Tracing changes in a nanobody against a MarR family regulator

The target was a DNA-binding MarR family transcriptional regulator from Nocardioides.

Target sequence: MNSGNPAPDGLPEDSAVHEGAAGARVDDLDQRLAAAVERMGHVTRTMLLRQAYAEGVSPLQHQLLLRVRALDGRARGSDLATELDVSQATASEALSALRRKELVEKVQDPADRRNVVYSLTASGEELSERLTQWDGPLTARLGEVPEADKATTLRVLLGLVADLHGEGVVSVARTCLTCVFFADGSAGTGLPYRCDLLQVDFDDAHLRVDCAEHQPRSAAS

Starting nanobody, numbered sequentially rather than by an antibody scheme: QVQLVESGGGLVQTGGSLRLSCAASGRIFSRNAMGWFRQAPGKEREFVSSIFSSDGVTFYANSVKGRFTISRDNAKNTVYLQMNSLKAEDTAVYYCAANRPSPKAKNALELYGYWGQGTQVTVSS

Binding was never measured; every structure and outcome here is a computed prediction.

1. The first variant combined N99H and A105F in the binder's CDR3. N99 had hydrogen-bonded to target E213, and the backbone of A105 to target Q215. The calculation disfavored the pair, leaving the starting design as the incumbent. No reliable binding pose emerged. The larger rings may have crowded the loop, but neither change could be blamed individually.

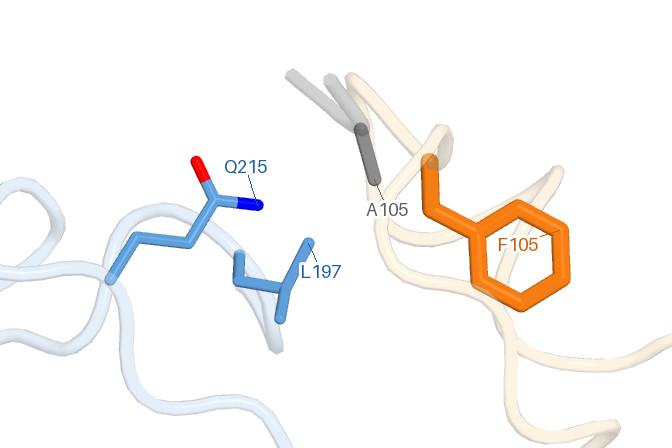
A105F near target L197 and Q215, with the old side chain gray, the new one orange and target residues blue. Each close-up shows one of several predicted models, with close polar atoms joined by dashes; the text counts only contacts that most of the models share.

2. A108P changed a CDR3 alanine that rested against target L198 and shared a backbone-to-backbone hydrogen bond with target L197. This variant was far inferior by the score and was dropped. The model could not place it with confidence. Proline lacks an amide hydrogen and restricts the main chain, so it probably disrupted that backbone pairing.

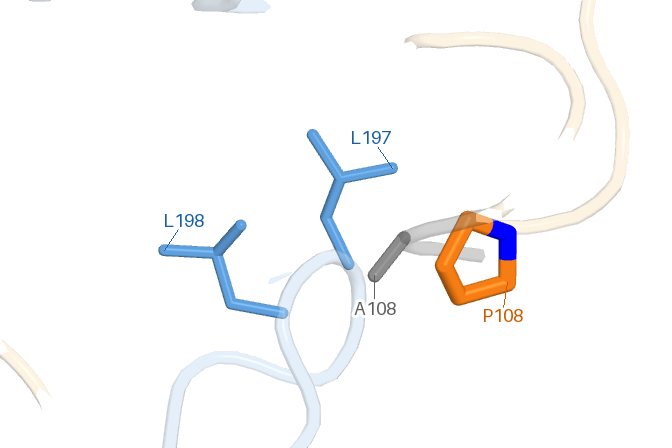
A108P laid onto the incumbent's pose, beside target L197 and L198.

3. N99S and P103S put serines into CDR3, where N99 had hydrogen-bonded to target E213 and the backbone of P103 to target Q215. Strongly favored by the calculation, this variant became the incumbent. Neither serine kept a consistent contact with the target, so the contacts did not explain the gain. The loop may have adopted a suitable shape more easily.

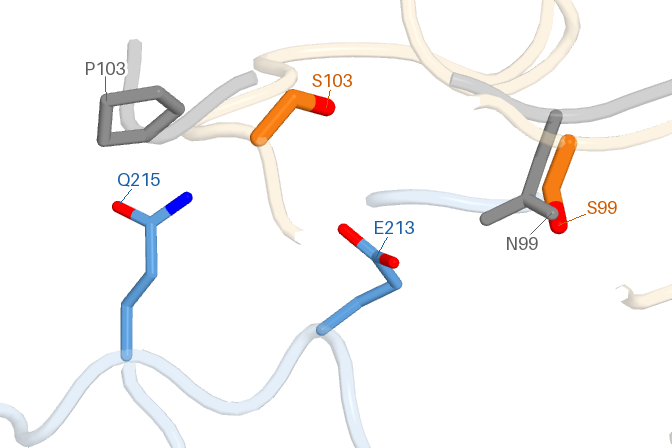
N99S and P103S with target E213 and Q215.

4. F59D in CDR2 came with A105Q in CDR3. F59 had lain against target L198, V200, F202 and R208, while the backbone of A105 bonded to target Q215. The calculation strongly disfavored the variant, and the incumbent stayed. No dependable pose was found. A carboxylate on a largely hydrophobic patch was a likely cost, although A105Q may have contributed.

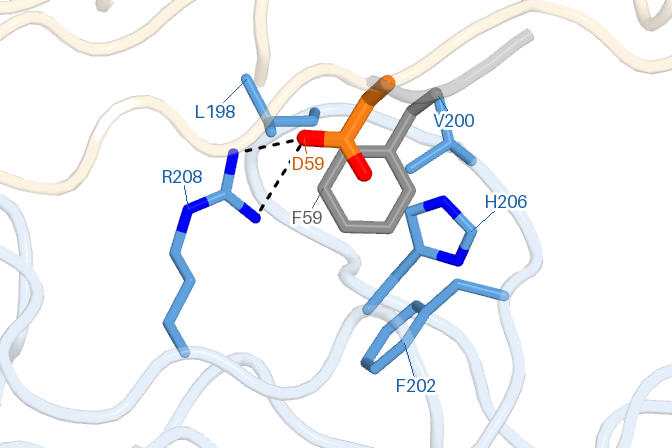
F59D among target L198, V200, F202, H206 and R208.

5. D55E and F59I both altered CDR2. D55 had leaned on target R208 and formed a salt bridge with it, and F59 had covered the neighboring hydrophobic patch. By the score the pair was far inferior, and it was discarded. Its placement was uncertain. Charge and hydrophobic character were preserved, which suggested that shape mattered too: branched isoleucine cannot offer the broad face of a phenyl ring.

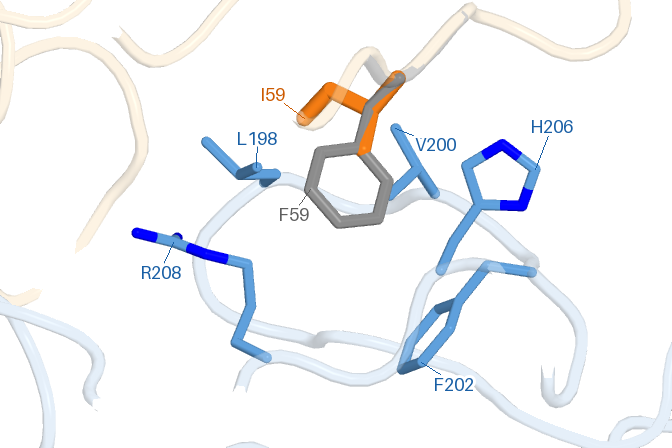
F59I superimposed on the incumbent's pose, with target L198, V200, F202 and R208.

6. D55T and V57N replaced the aspartate paired with target R208 and a CDR2 valine nestled against target H206 and R208. The variant was heavily disfavored by the calculation and was not kept. The prediction settled on no clear arrangement. Losing the negative charge, making the valine site polar, or both could have been responsible.

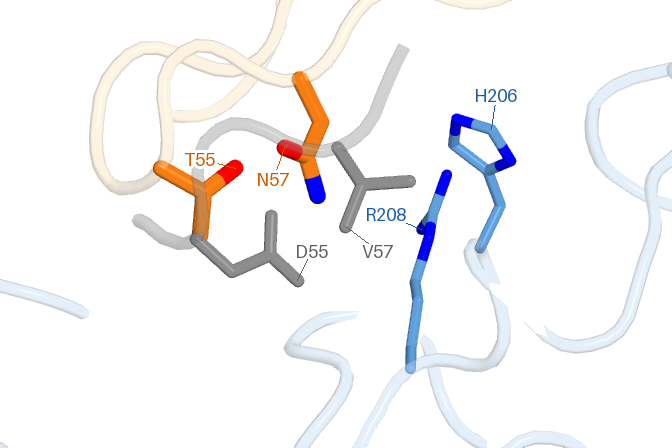
V57N and D55T beside target H206 and R208.

7. V57T alone changed the valine that touched target H206 and R208. It proved far inferior by the score, so valine remained. Again there was no trustworthy pose. Threonine has nearly the shape of valine but swaps a methyl for a hydroxyl, so the result pointed to polarity. A hydroxyl shielded from water is costly unless it finds a hydrogen-bond partner.

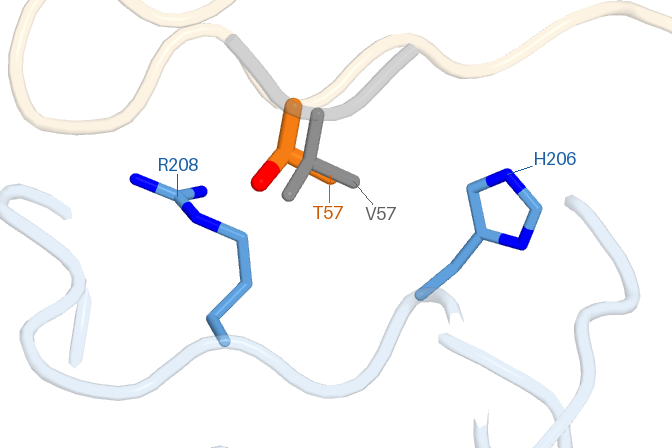
V57T next to target H206 and R208.

8. F52Y in CDR2 was paired with L111M in CDR3. F52 had contacted target L198 and R208, and L111 target E213. The calculation favored this variant, and both changes were carried forward. Y52 lay against target R208, M111 reached target L197, L198 and E213, and binder N62 gained a hydrogen bond to the backbone of target D201. Flexible methionine may have fitted the surface better, but its effect could not be separated from the tyrosine's.

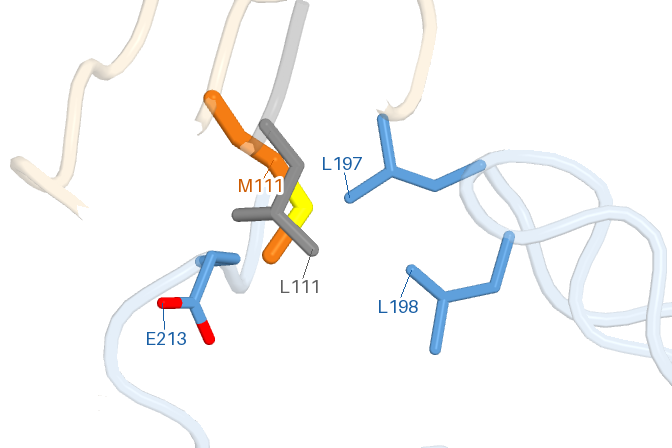
L111M with target L197, L198 and E213.

9. S30A changed a CDR1 serine with no persistent target contact, while Y52H replaced the ring resting on target R208. The score placed the pair far below the incumbent, which was retained. The binder could not be positioned reliably. Histidine, smaller and more polar, may have supported the arginine poorly, though an effect of S30A on its own loop was not excluded.

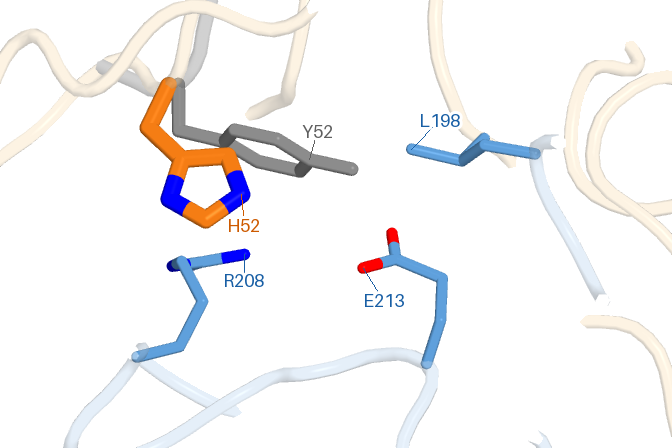
Y52H laid onto the incumbent's pose, near target L198, R208 and E213.

10. S103P restored the original proline at a position whose backbone, in the incumbent, now hydrogen-bonded to target Q215. The reversal was strongly disfavored by the calculation, and serine stayed. Proline kept that bond, and the backbone of binder S102 gained one to the same residue. Farther away, binder D55 lost its packing against target R208, binder N62 its bond to the target D201 backbone, and binder K65 its contact with target L191. This isolated change showed that serine mattered here, perhaps because a stiffer loop shifted the whole binder.

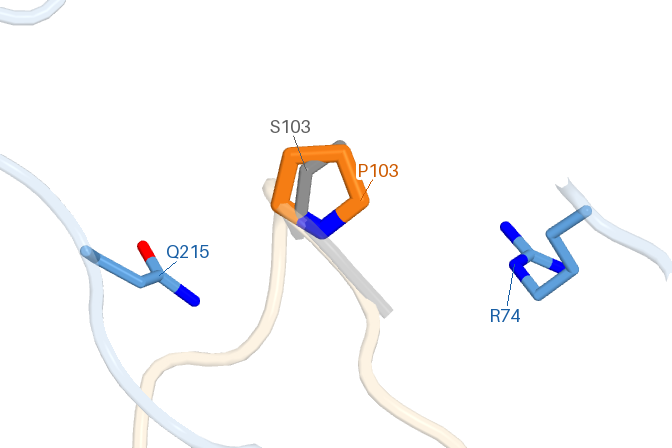
S103P beside target R74 and Q215.

11. D55E and S103E introduced glutamates. D55 had both packed and paired its charge with target R208, and the S103 backbone had bonded to target Q215. The variant was inferior by the score and was set aside. E55 kept the salt bridge and bonded to the backbone of target D210 but lost the packing, while E103 only grazed target Q215. Binder N62 lost its bond to the target D201 backbone, and binder M111 left target L198. The longer side chains may have unsettled the fit.

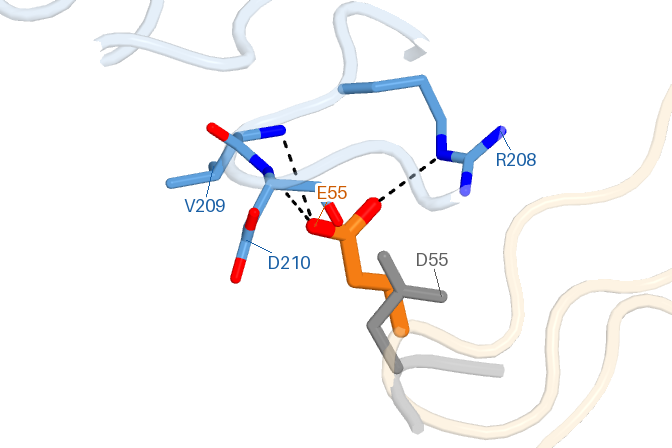
D55E with target R208, V209 and D210.

12. F59H was combined with K106P. F59 had covered target L198, V200, F202 and R208, whereas K106 in CDR3 had merely brushed target F181 and L197. The calculation disfavored the pair by a wide margin, and neither change was kept. No convincing pose resulted. A polar ring plausibly suited the patch poorly, and proline may also have distorted CDR3.

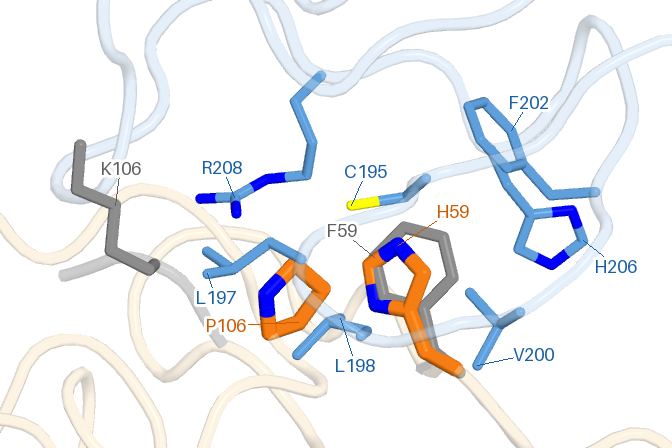
F59H and K106P overlaid on the incumbent's pose, with target L197, L198, V200, F202 and R208.

13. R31K in CDR1 accompanied S102Y in CDR3. R31 had formed salt bridges with target D72 and E125, and S102 had made glancing contact with target R74 and Q215. Far inferior by the score, the variant left the incumbent in place. Its pose was unresolved. Lysine retained the positive charge, so the bulk of tyrosine was a possible cause, though not an isolated one.

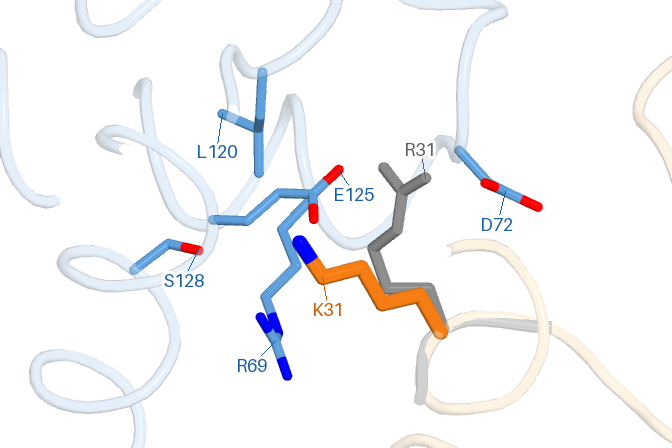
R31K laid onto the incumbent's pose, near target R69, D72 and E125.

14. R31L replaced the same arginine, which bridged to target D72 and E125, with an uncharged side chain. This change was favored by the calculation and entered the incumbent. Leucine made no lasting target contact, but binder R27 gained a salt bridge with target D72, and binder F29 settled against target R69 and E125. Packing was lost between binder D55 and target R208, and between binder M111 and target L197 and L198. CDR1 seemed to have rearranged in a way that outweighed those losses.

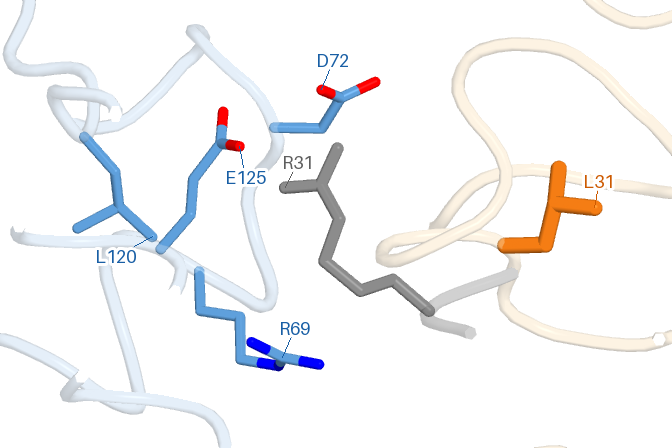
R31L among target R69, D72, L120 and E125.

15. S30H and A108M were made together. S30 by now touched and hydrogen-bonded to target D72, while A108 met target L198 and paired with the backbone of target L197. The variant was inferior by the score and was not adopted. H30 preserved the serine's contacts, whereas M108 stayed on target L198 but lost the backbone bond. Binder M111 regained target L198 as binder F47 lost it, and binder R27 and F29 parted from target D72 and R69, respectively. The larger residue at 108 may have pushed the backbones apart.

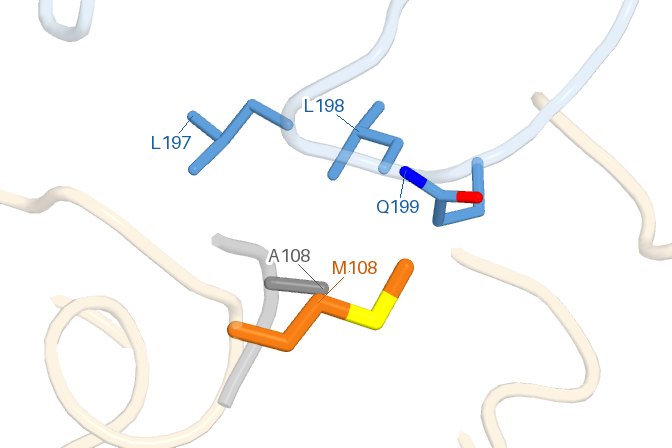
A108M beside target L197, L198 and Q199.

16. Y52R and K106L replaced the tyrosine lying on target R208 and the lysine that skimmed target F181 and L197. The calculation strongly disfavored them, and the incumbent stood. No pose was predicted with confidence. Repulsion between the new arginine and target R208 was a reasonable explanation, with the role of K106L unknown.

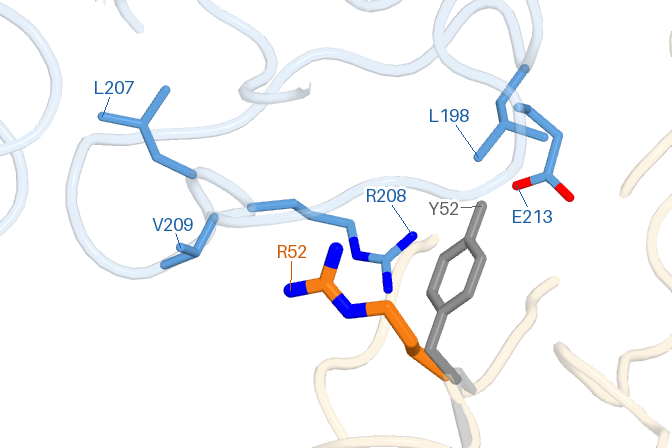
Y52R superimposed on the incumbent's pose, near target L198, R208 and E213.

The best design was variant 14, which carried R31L, F52Y, N99S, P103S and L111M. It was far superior to the start by the score, and its interface was predicted with confidence.

Its sequence: QVQLVESGGGLVQTGGSLRLSCAASGRIFSLNAMGWFRQAPGKEREFVSSIYSSDGVTFYANSVKGRFTISRDNAKNTVYLQMNSLKAEDTAVYYCAASRPSSKAKNALEMYGYWGQGTQVTVSS

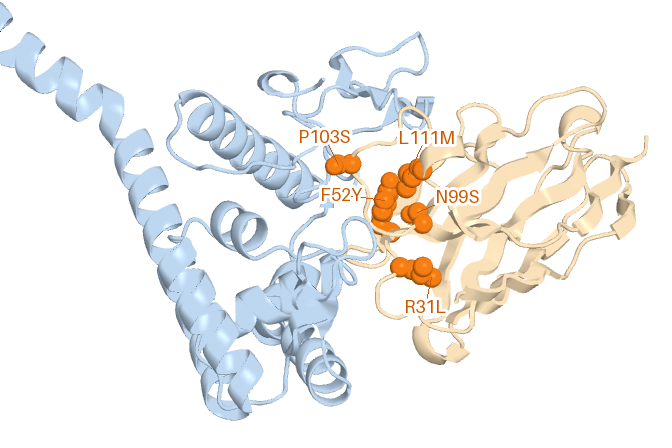
The whole final complex, with the target pale blue, the binder pale orange and side chains that differ from the start as orange spheres.

Overall, the predictions favored a binder that covered target L198, V200 and F202 with hydrophobic side chains, here F59 assisted by framework F47. Around target R208 they favored phenylalanine or tyrosine at binder position 52, a short acid at 55 and nonpolar valine at 57. Of these, only the valine was tested alone; the other preferences were inferred from paired changes. Binder N62 and K65 added hydrogen bonds to target D201.

In CDR3, the predictions favored small residues whose backbones could reach the target: alanine at 108 for target L197, and serine at 103 and alanine at 105 for target Q215. Binder M111 and CDR1 residue N32 met target E213. Elsewhere in CDR1, leucine was preferred to arginine at 31, with binder R27 and S30 engaging target D72 and binder F29 covering target R69 and E125.

The clearest things to avoid were proline at binder positions 103 or 108 and a polar side chain at 57. With less certainty, the predictions also argued against replacing F59, putting histidine or arginine at 52, and adding bulk at 102, 105 or 108.